A surface built largely from loops, rich in proline, glycine and aromatic residues, presents a binder with two chemical tasks: covering nonpolar side chains and finding partners for exposed backbone groups. The surface in question belonged to an Immunity protein 35 domain-containing protein from Streptosporangiales, and the binder was a helical minibinder of 91 residues. All structures and binding effects described here were computed, not measured.

Target sequence: MDIKHARTLAERYLTENSPPSRPTALFEDDLVEDHGWCFVFPWNTARYVETRNMADIIGPGFGPIVVVKKSGETWMMSGFPPPEQQLSAYAASHGISDEGGA

Starting binder: MSEKLKEIEELVEKVASMGINIPKTVKKDIARKLFEKMQEGNPDVQEALDLLIEMLKILKEILDAGGPTDEQLARLRELTERFVEVMEKLQ

In silico complex, binder last:
């Protein structure tokens, strides 16, 4: 799937999993990471994305949103461990062939 | 001189990659601002760097333990809020 479709899935996931008291948003498309088998969407409070005021940054403990290109499966990564470890674990457990991964 | 910028970039990247959800360009912008303010002799820069180092110590403990405690998350939140305050003073 292309990035526009993946962004729609990521935005839906983020909205469904965010408290209404703290609106959230994805960053612009040029900040999205393409890992071959998935897209990784960084996100923050809607206010931070709009204003870039550091006081609006969401605190620690949240990871970016992943969209699997083949299946459209979408989830928010944990804040720990580092995202690359989480992606590698997912790929291994789902038989996803990544020539650079273990 | 450019080596010092790389050290600051690496510190910010290490801290942010383990539980702070911001893009790579934002991390680089933070590092560049700290470096520029250091070159200007701003005394608050060292406080900002010390806060990042303290956060990294806690993040390493979290990784080694396989997950955070509630106390570790509260401490990270406190340090993050203070870091933001210091960065706003550097504006």
């Amino acid at each position: 799937m292309d990035i526009k479709h993946a962004r729609t899935l990521a935005e839906r996931y983020l909205t469904e999993n965010s408290p209404p008291s703290r609106p959230t948003a994805l960053f612009e498309d040029d900040l999205v990471e393409d890992h071959g088998w998935c897209f990784v969407f960084p996100w923050n409070t809607a206010r931070y994305v709009e204003t870039r005021n550091m006081a609006d940054i969401i605190g620690p403990g949240f990871g970016p949103i992943v969209v699997v290109k083949k299946s459209g499966e979408t989830w928010m990564m944990s804040g720990f461990p580092p995202p690359e470890q989480q992606l590698s674990a997912y790929a291994a457990s789902h038989g996803i062939s990544d020539e650079g991964g273990a | 001189m450019s080596e010092k910028l790389k050290e600051i970039e690496e510190l910010v990247e290490k801290v942010a990659s383990m539980g702070i959800n911001i893009p790579k360009t934002v991390k680089k912008d933070i590092a560049r601002k700290l470096f520029e303010k250091m070159q200007e002799g701003n005394p608050d820069v060292q406080e900002a760097l010390d806060l990042l180092i303290e956060m990294l110590k806690i993040l390493k403990e979290i990784l080694d333990a396989g997950g955070p405690t509630d106390e570790q998350l509260a401490r990270l939140r406190e340090l993050t809020e203070r870091f933001v305050e210091v960065m706003e003073k550097l504006q």

Each mutation was made in the binder, on the best design so far, and was kept only if it ranked higher.

Ile62→Val, in helix 3, was predicted to be tolerated. Valine still touched target Phe80, and although binder Leu73 lost its contact with that ring, the ranking hardly moved.

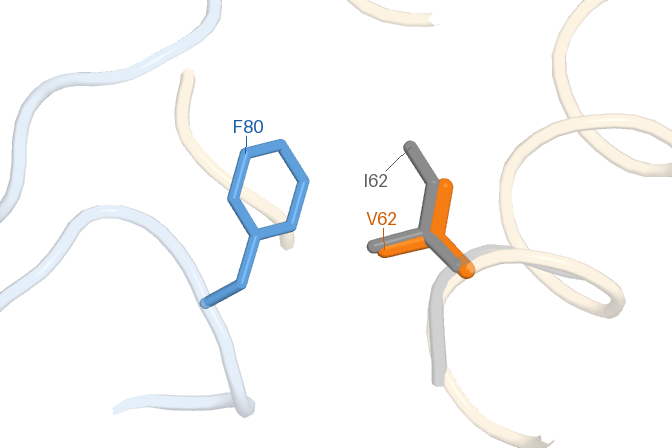
Ile62→Val beside target Phe80, with the old side chain gray, the new one orange and the target blue. Throughout, dashed lines are the polar contacts of just the one model drawn; the text follows the consensus of the predictions, so the two can differ.

Ile30→Met, in helix 2, left predicted affinity about the same. Both nonpolar side chains lay against target Met54, though in the mutant binder Phe83 no longer did.

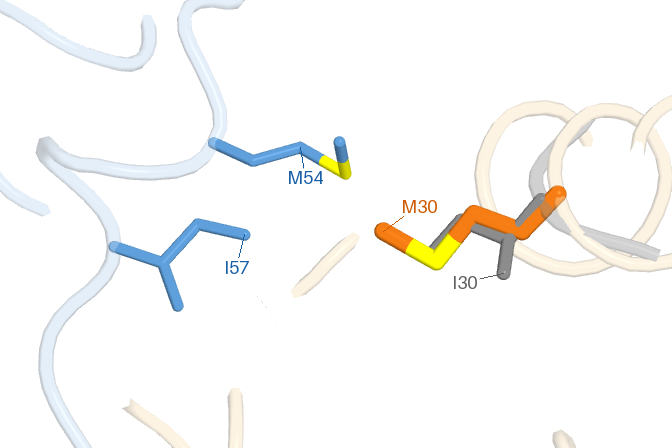
Ile30→Met with target Met54 and Ile57.

Ser17→Arg, in helix 1, ranked level with the start. Serine had only grazed target Pro82 and Pro83, whereas arginine rested on Pro82 and formed a salt bridge with target Glu84. The cost of desolvating and ordering a long charged side chain may have cancelled the gain.

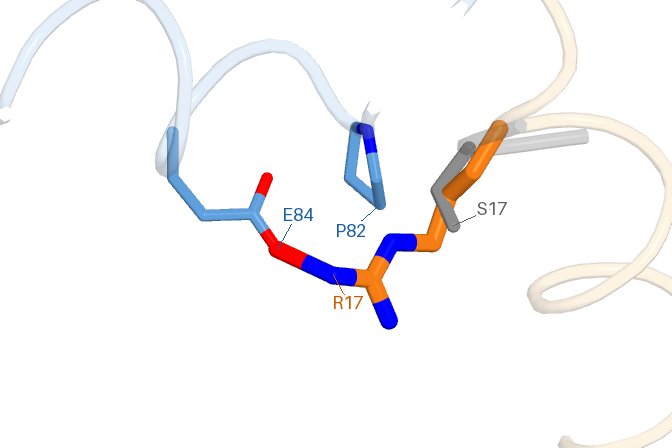
Ser17→Arg with target Pro82 and Glu84.

Leu73→Met, in helix 4, was favored by the calculation and was carried forward. Leucine had touched target Phe80; methionine kept that contact and also reached target Pro60. Its longer, unbranched chain probably let it fit against both rings at once.

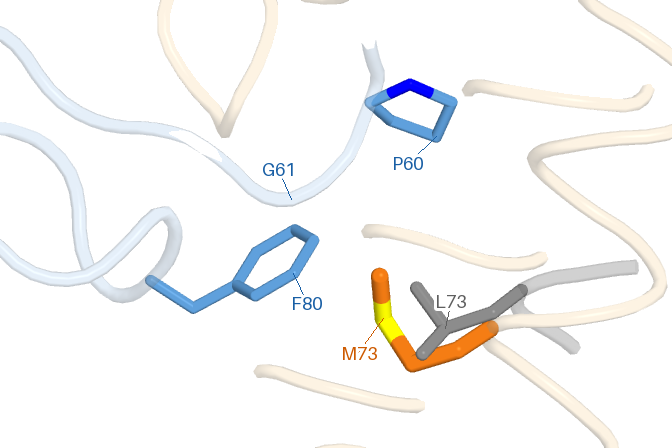
Leu73→Met with target Pro60, Gly61 and Phe80.

Pro23→Val, in the loop between helices 1 and 2, ranked far lower. Proline had sat against target Phe27 and Leu31, but the mutant could not be placed reliably on the target. Since valine is also nonpolar, the missing feature was plausibly the ring's shape or its restraint of the backbone.

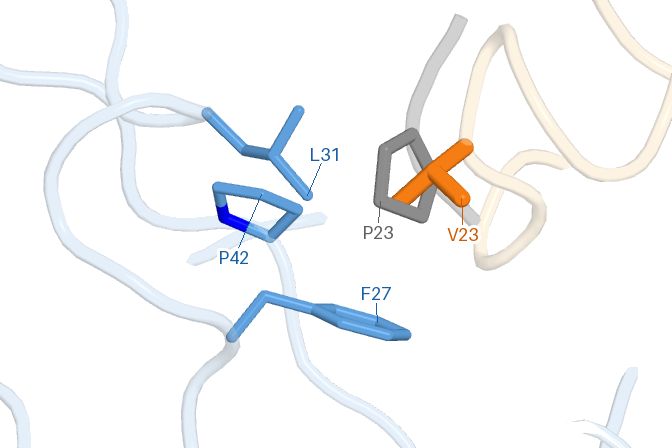
Pro23→Val with target Phe27, Leu31 and Pro42.

Ile22→Ala, in the same loop, was neutral by the score. Isoleucine had contacted target Tyr48 and Ile57, while alanine merely brushed target Phe27, and binder Gly19 lost its backbone hydrogen bonds to target Gly61, Phe62 and Gly79. New contacts may have compensated: binder Ile20, Asn21 and Pro23 picked up target Ile57, Phe62 and Pro42, respectively.

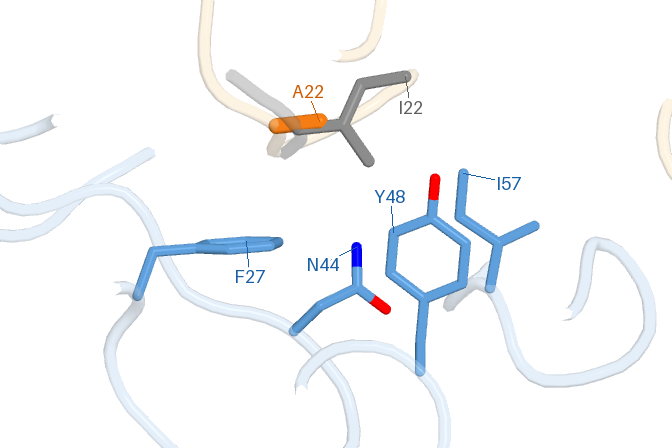
Ile22→Ala with target Phe27, Asn44, Tyr48 and Ile57.

Ser17→Gly made no appreciable difference to the ranking. Like serine, glycine stayed at the fringe of target Pro82 and Pro83, suggesting that the hydroxyl contributed little.

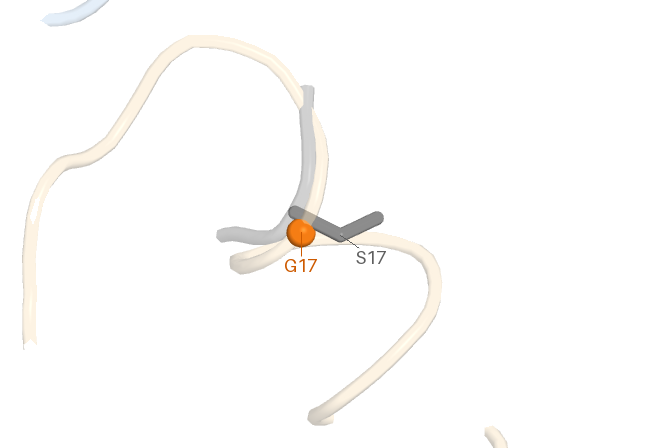
Ser17→Gly, with no target residue close enough to be drawn.

Asn21→Pro, in the loop after helix 1, gave a much higher predicted affinity and joined Met73 in the best design so far. Asparagine had touched target Pro42, Trp43 and Pro64 and hydrogen-bonded to the backbone of Trp43 and Gly63, while its own backbone bonded to target Asn44. Proline instead made a backbone-to-backbone hydrogen bond with Trp43 and nestled against target Trp43, Phe62, Gly63 and Pro64. Nearby, binder Ile20 exchanged target Pro60 for Ile57 and Gly59, and binder Ile22 gained target Phe27. The ring probably suited these aromatic surroundings and held the loop in a shape that fitted them.

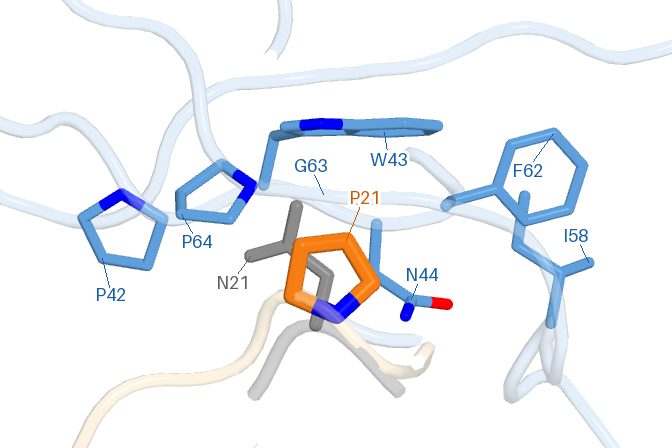
Asn21→Pro among target Pro42, Trp43, Asn44, Phe62, Gly63 and Pro64.

Thr25→Lys, in helix 2, was predicted to be advantageous and was also kept. Threonine had scarcely reached target Leu31, whereas lysine lay against it, presumably using its methylene groups while its charge stayed in water. Binder Thr80 also gained target Pro60, and binder Ile20 and Ile22 lost target Gly59 and Asn44, respectively, so the benefit may not have been purely local.

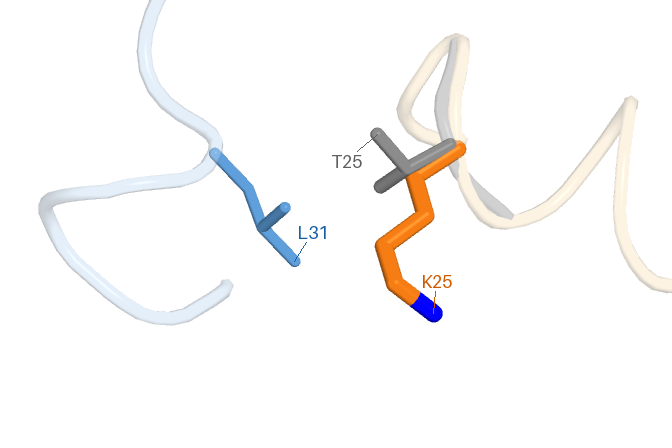
Thr25→Lys with target Leu31.

Pro21→Ser was strongly disfavored by the calculation. Serine hydrogen-bonded to the backbone of target Trp43, bonded through its own backbone to target Asn44, and touched Trp43, Gly63 and Pro64, but it lacked proline's contact with target Phe62. As with asparagine, polar bonds at this loop position seemed a poor substitute for a rigid nonpolar ring.

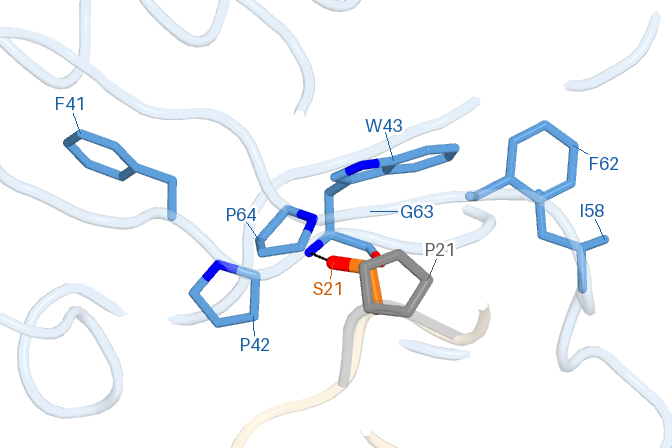
Pro21→Ser among target Trp43, Phe62, Gly63 and Pro64.

Pro23→Val, now made in the loop containing Pro21, was far inferior by the score. Proline had met target Phe27, Leu31 and Pro42, and the mutant again had no dependable binding geometry. A proline nearby apparently could not stand in for this one.

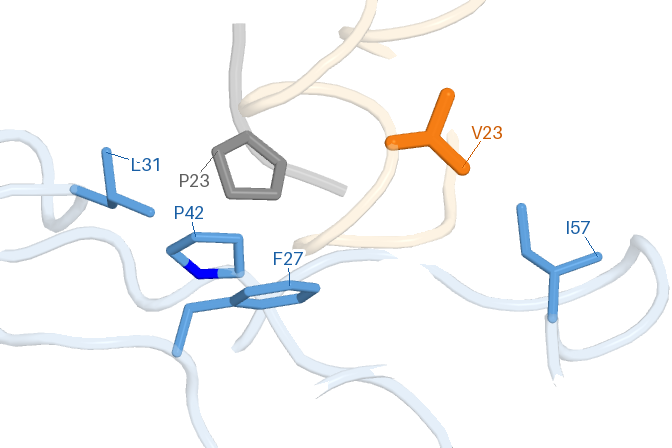
Pro23→Val laid onto the earlier design's pose, with target Phe27, Leu31, Pro42 and Ile57.

Ile30→Glu was predicted to be severely damaging. Isoleucine had covered target Met54 from helix 2, and with glutamate the complex could not be modelled with confidence. Because methionine had been tolerated here, the likely problem was a charge in a nonpolar contact.

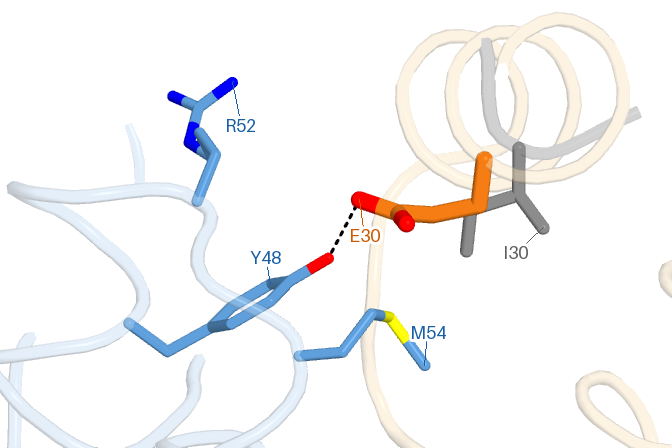
Ile30→Glu with target Tyr48, Arg52 and Met54.

Met18→Tyr, in the loop just after helix 1, lowered predicted affinity sharply. Tyrosine retained methionine's contacts with target Phe80 and Pro82, but binder Ile20 lost its backbone hydrogen bond with target Phe62, and binder Leu63 parted from target Pro81. The broad, stiff ring may have fitted only by displacing its neighbors.

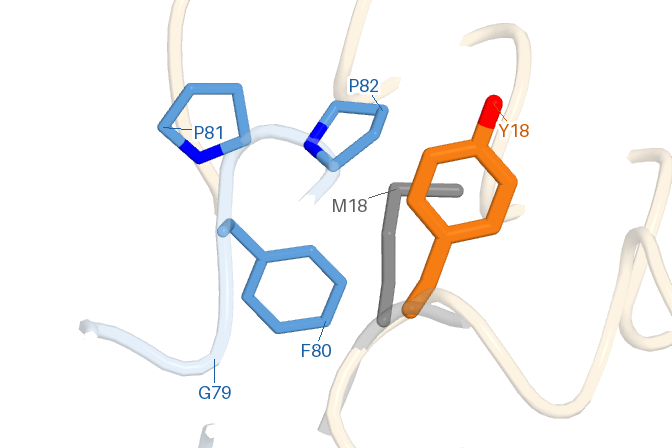
Met18→Tyr with target Gly79, Phe80, Pro81 and Pro82.

Met73→Glu ranked lower than the best design so far. Methionine had spanned target Pro60 and Phe80 from helix 4, whereas glutamate made no lasting contact with the target. Its carboxylate presumably preferred water to two nonpolar rings.

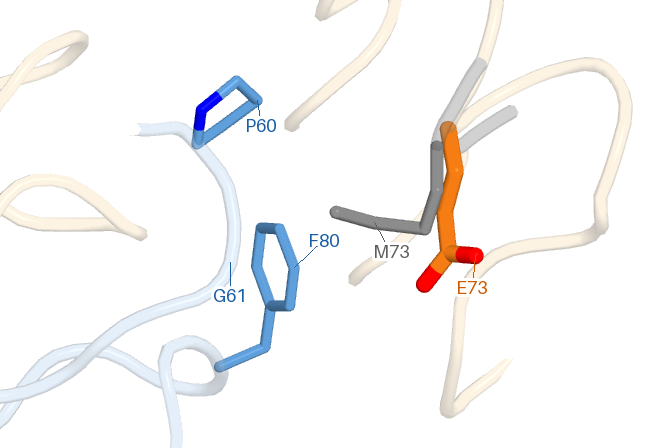
Met73→Glu with target Pro60, Gly61 and Phe80.

Arg77→Lys, a turn further along helix 4, was neither favored nor disfavored. Arginine had leaned on target Pro60 and lysine hardly reached it, so this contact seemed to matter little.

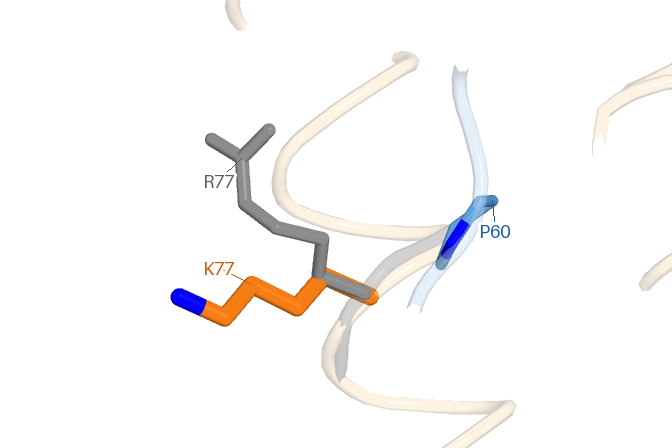
Arg77→Lys with target Pro60.

With Met73→Trp, predicted affinity was much lower. Tryptophan touched target Pro60 and Gly61 but gave up Phe80. Binder Leu59 also lost Phe80, while binder Leu63 shifted onto it from target Pro81. The indole was probably too bulky to preserve the packing around that ring.

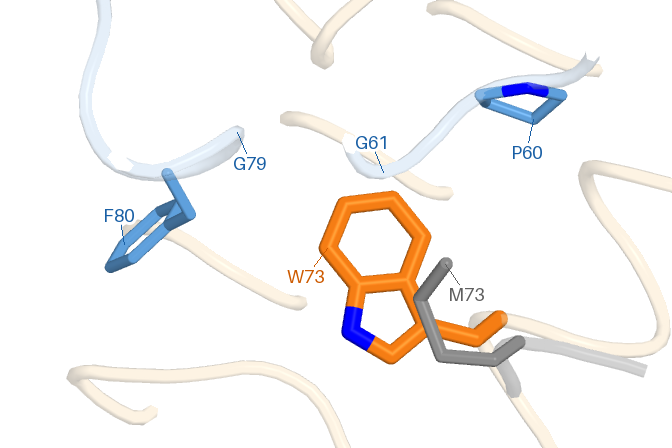
Met73→Trp with target Pro60, Gly61, Gly79 and Phe80.

Arg77→Phe was predicted to be tolerated, without benefit. Phenylalanine kept the contact with target Pro60 and added Gly59, and binder Leu63 gained target Pro82. The contacts did not explain why this extra coverage earned nothing.

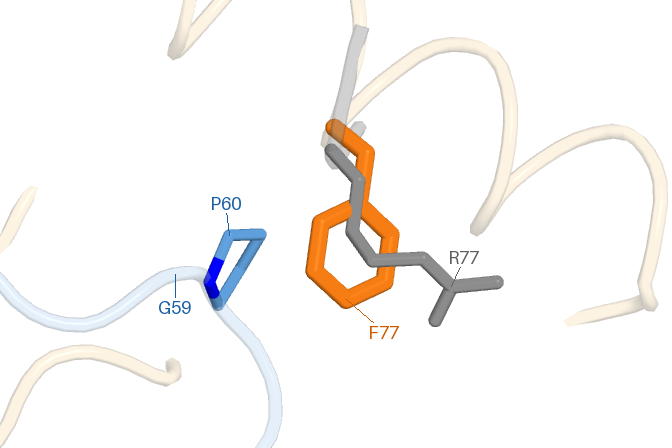
Arg77→Phe with target Gly59 and Pro60.

Val84→Ile, in helix 4, left the ranking essentially unchanged. Isoleucine maintained valine's contact with target Met54 and extended to target Ile57, suggesting room for another carbon but little need for it.

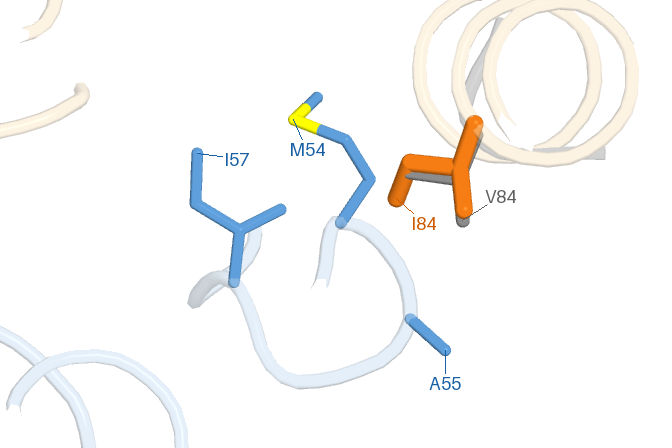
Val84→Ile with target Met54, Ala55 and Ile57.

The best design overall carried Asn21→Pro, Thr25→Lys and Leu73→Met. It ranked far higher than the start, and its interface was predicted with confidence.

Final binder: MSEKLKEIEELVEKVASMGIPIPKKVKKDIARKLFEKMQEGNPDVQEALDLLIEMLKILKEILDAGGPTDEQMARLRELTERFVEVMEKLQ

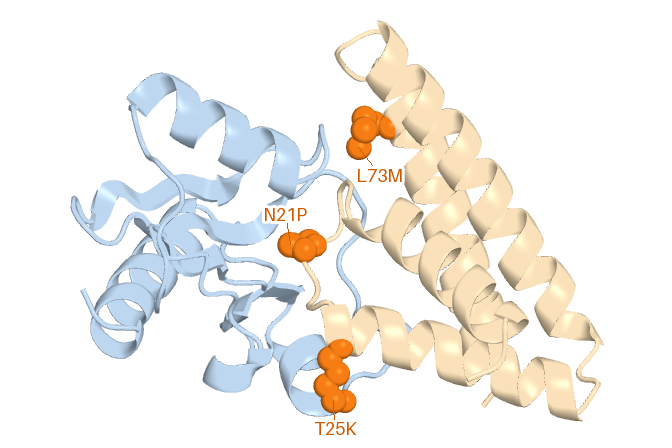
The final complex, with the target pale blue, the binder pale orange and the side chains that differ from the start as orange spheres.

Against this target, the predictions favored a binder loop that combined backbone hydrogen bonds with compact nonpolar rings. Binder Gly19 and Ile20 paired with the target backbone, Pro21 sat against target Trp43 and Phe62, and Pro23 met target Phe27, Leu31 and Pro42. Around target Phe80, flexible methionines were preferred at binder positions 18 and 73, the latter also reaching target Pro60. Binder position 30 accepted isoleucine or methionine against target Met54, and lysine at 25 outranked threonine beside target Leu31. Binder positions 17, 22, 62, 77 and 84 tolerated the mutations tried, but extra contacts there, even a salt bridge, brought no clear predicted gain. The calculations argued against small polar residues at 21, valine at 23, glutamate at 30 or 73, and bulky aromatics in place of Met18 or Met73.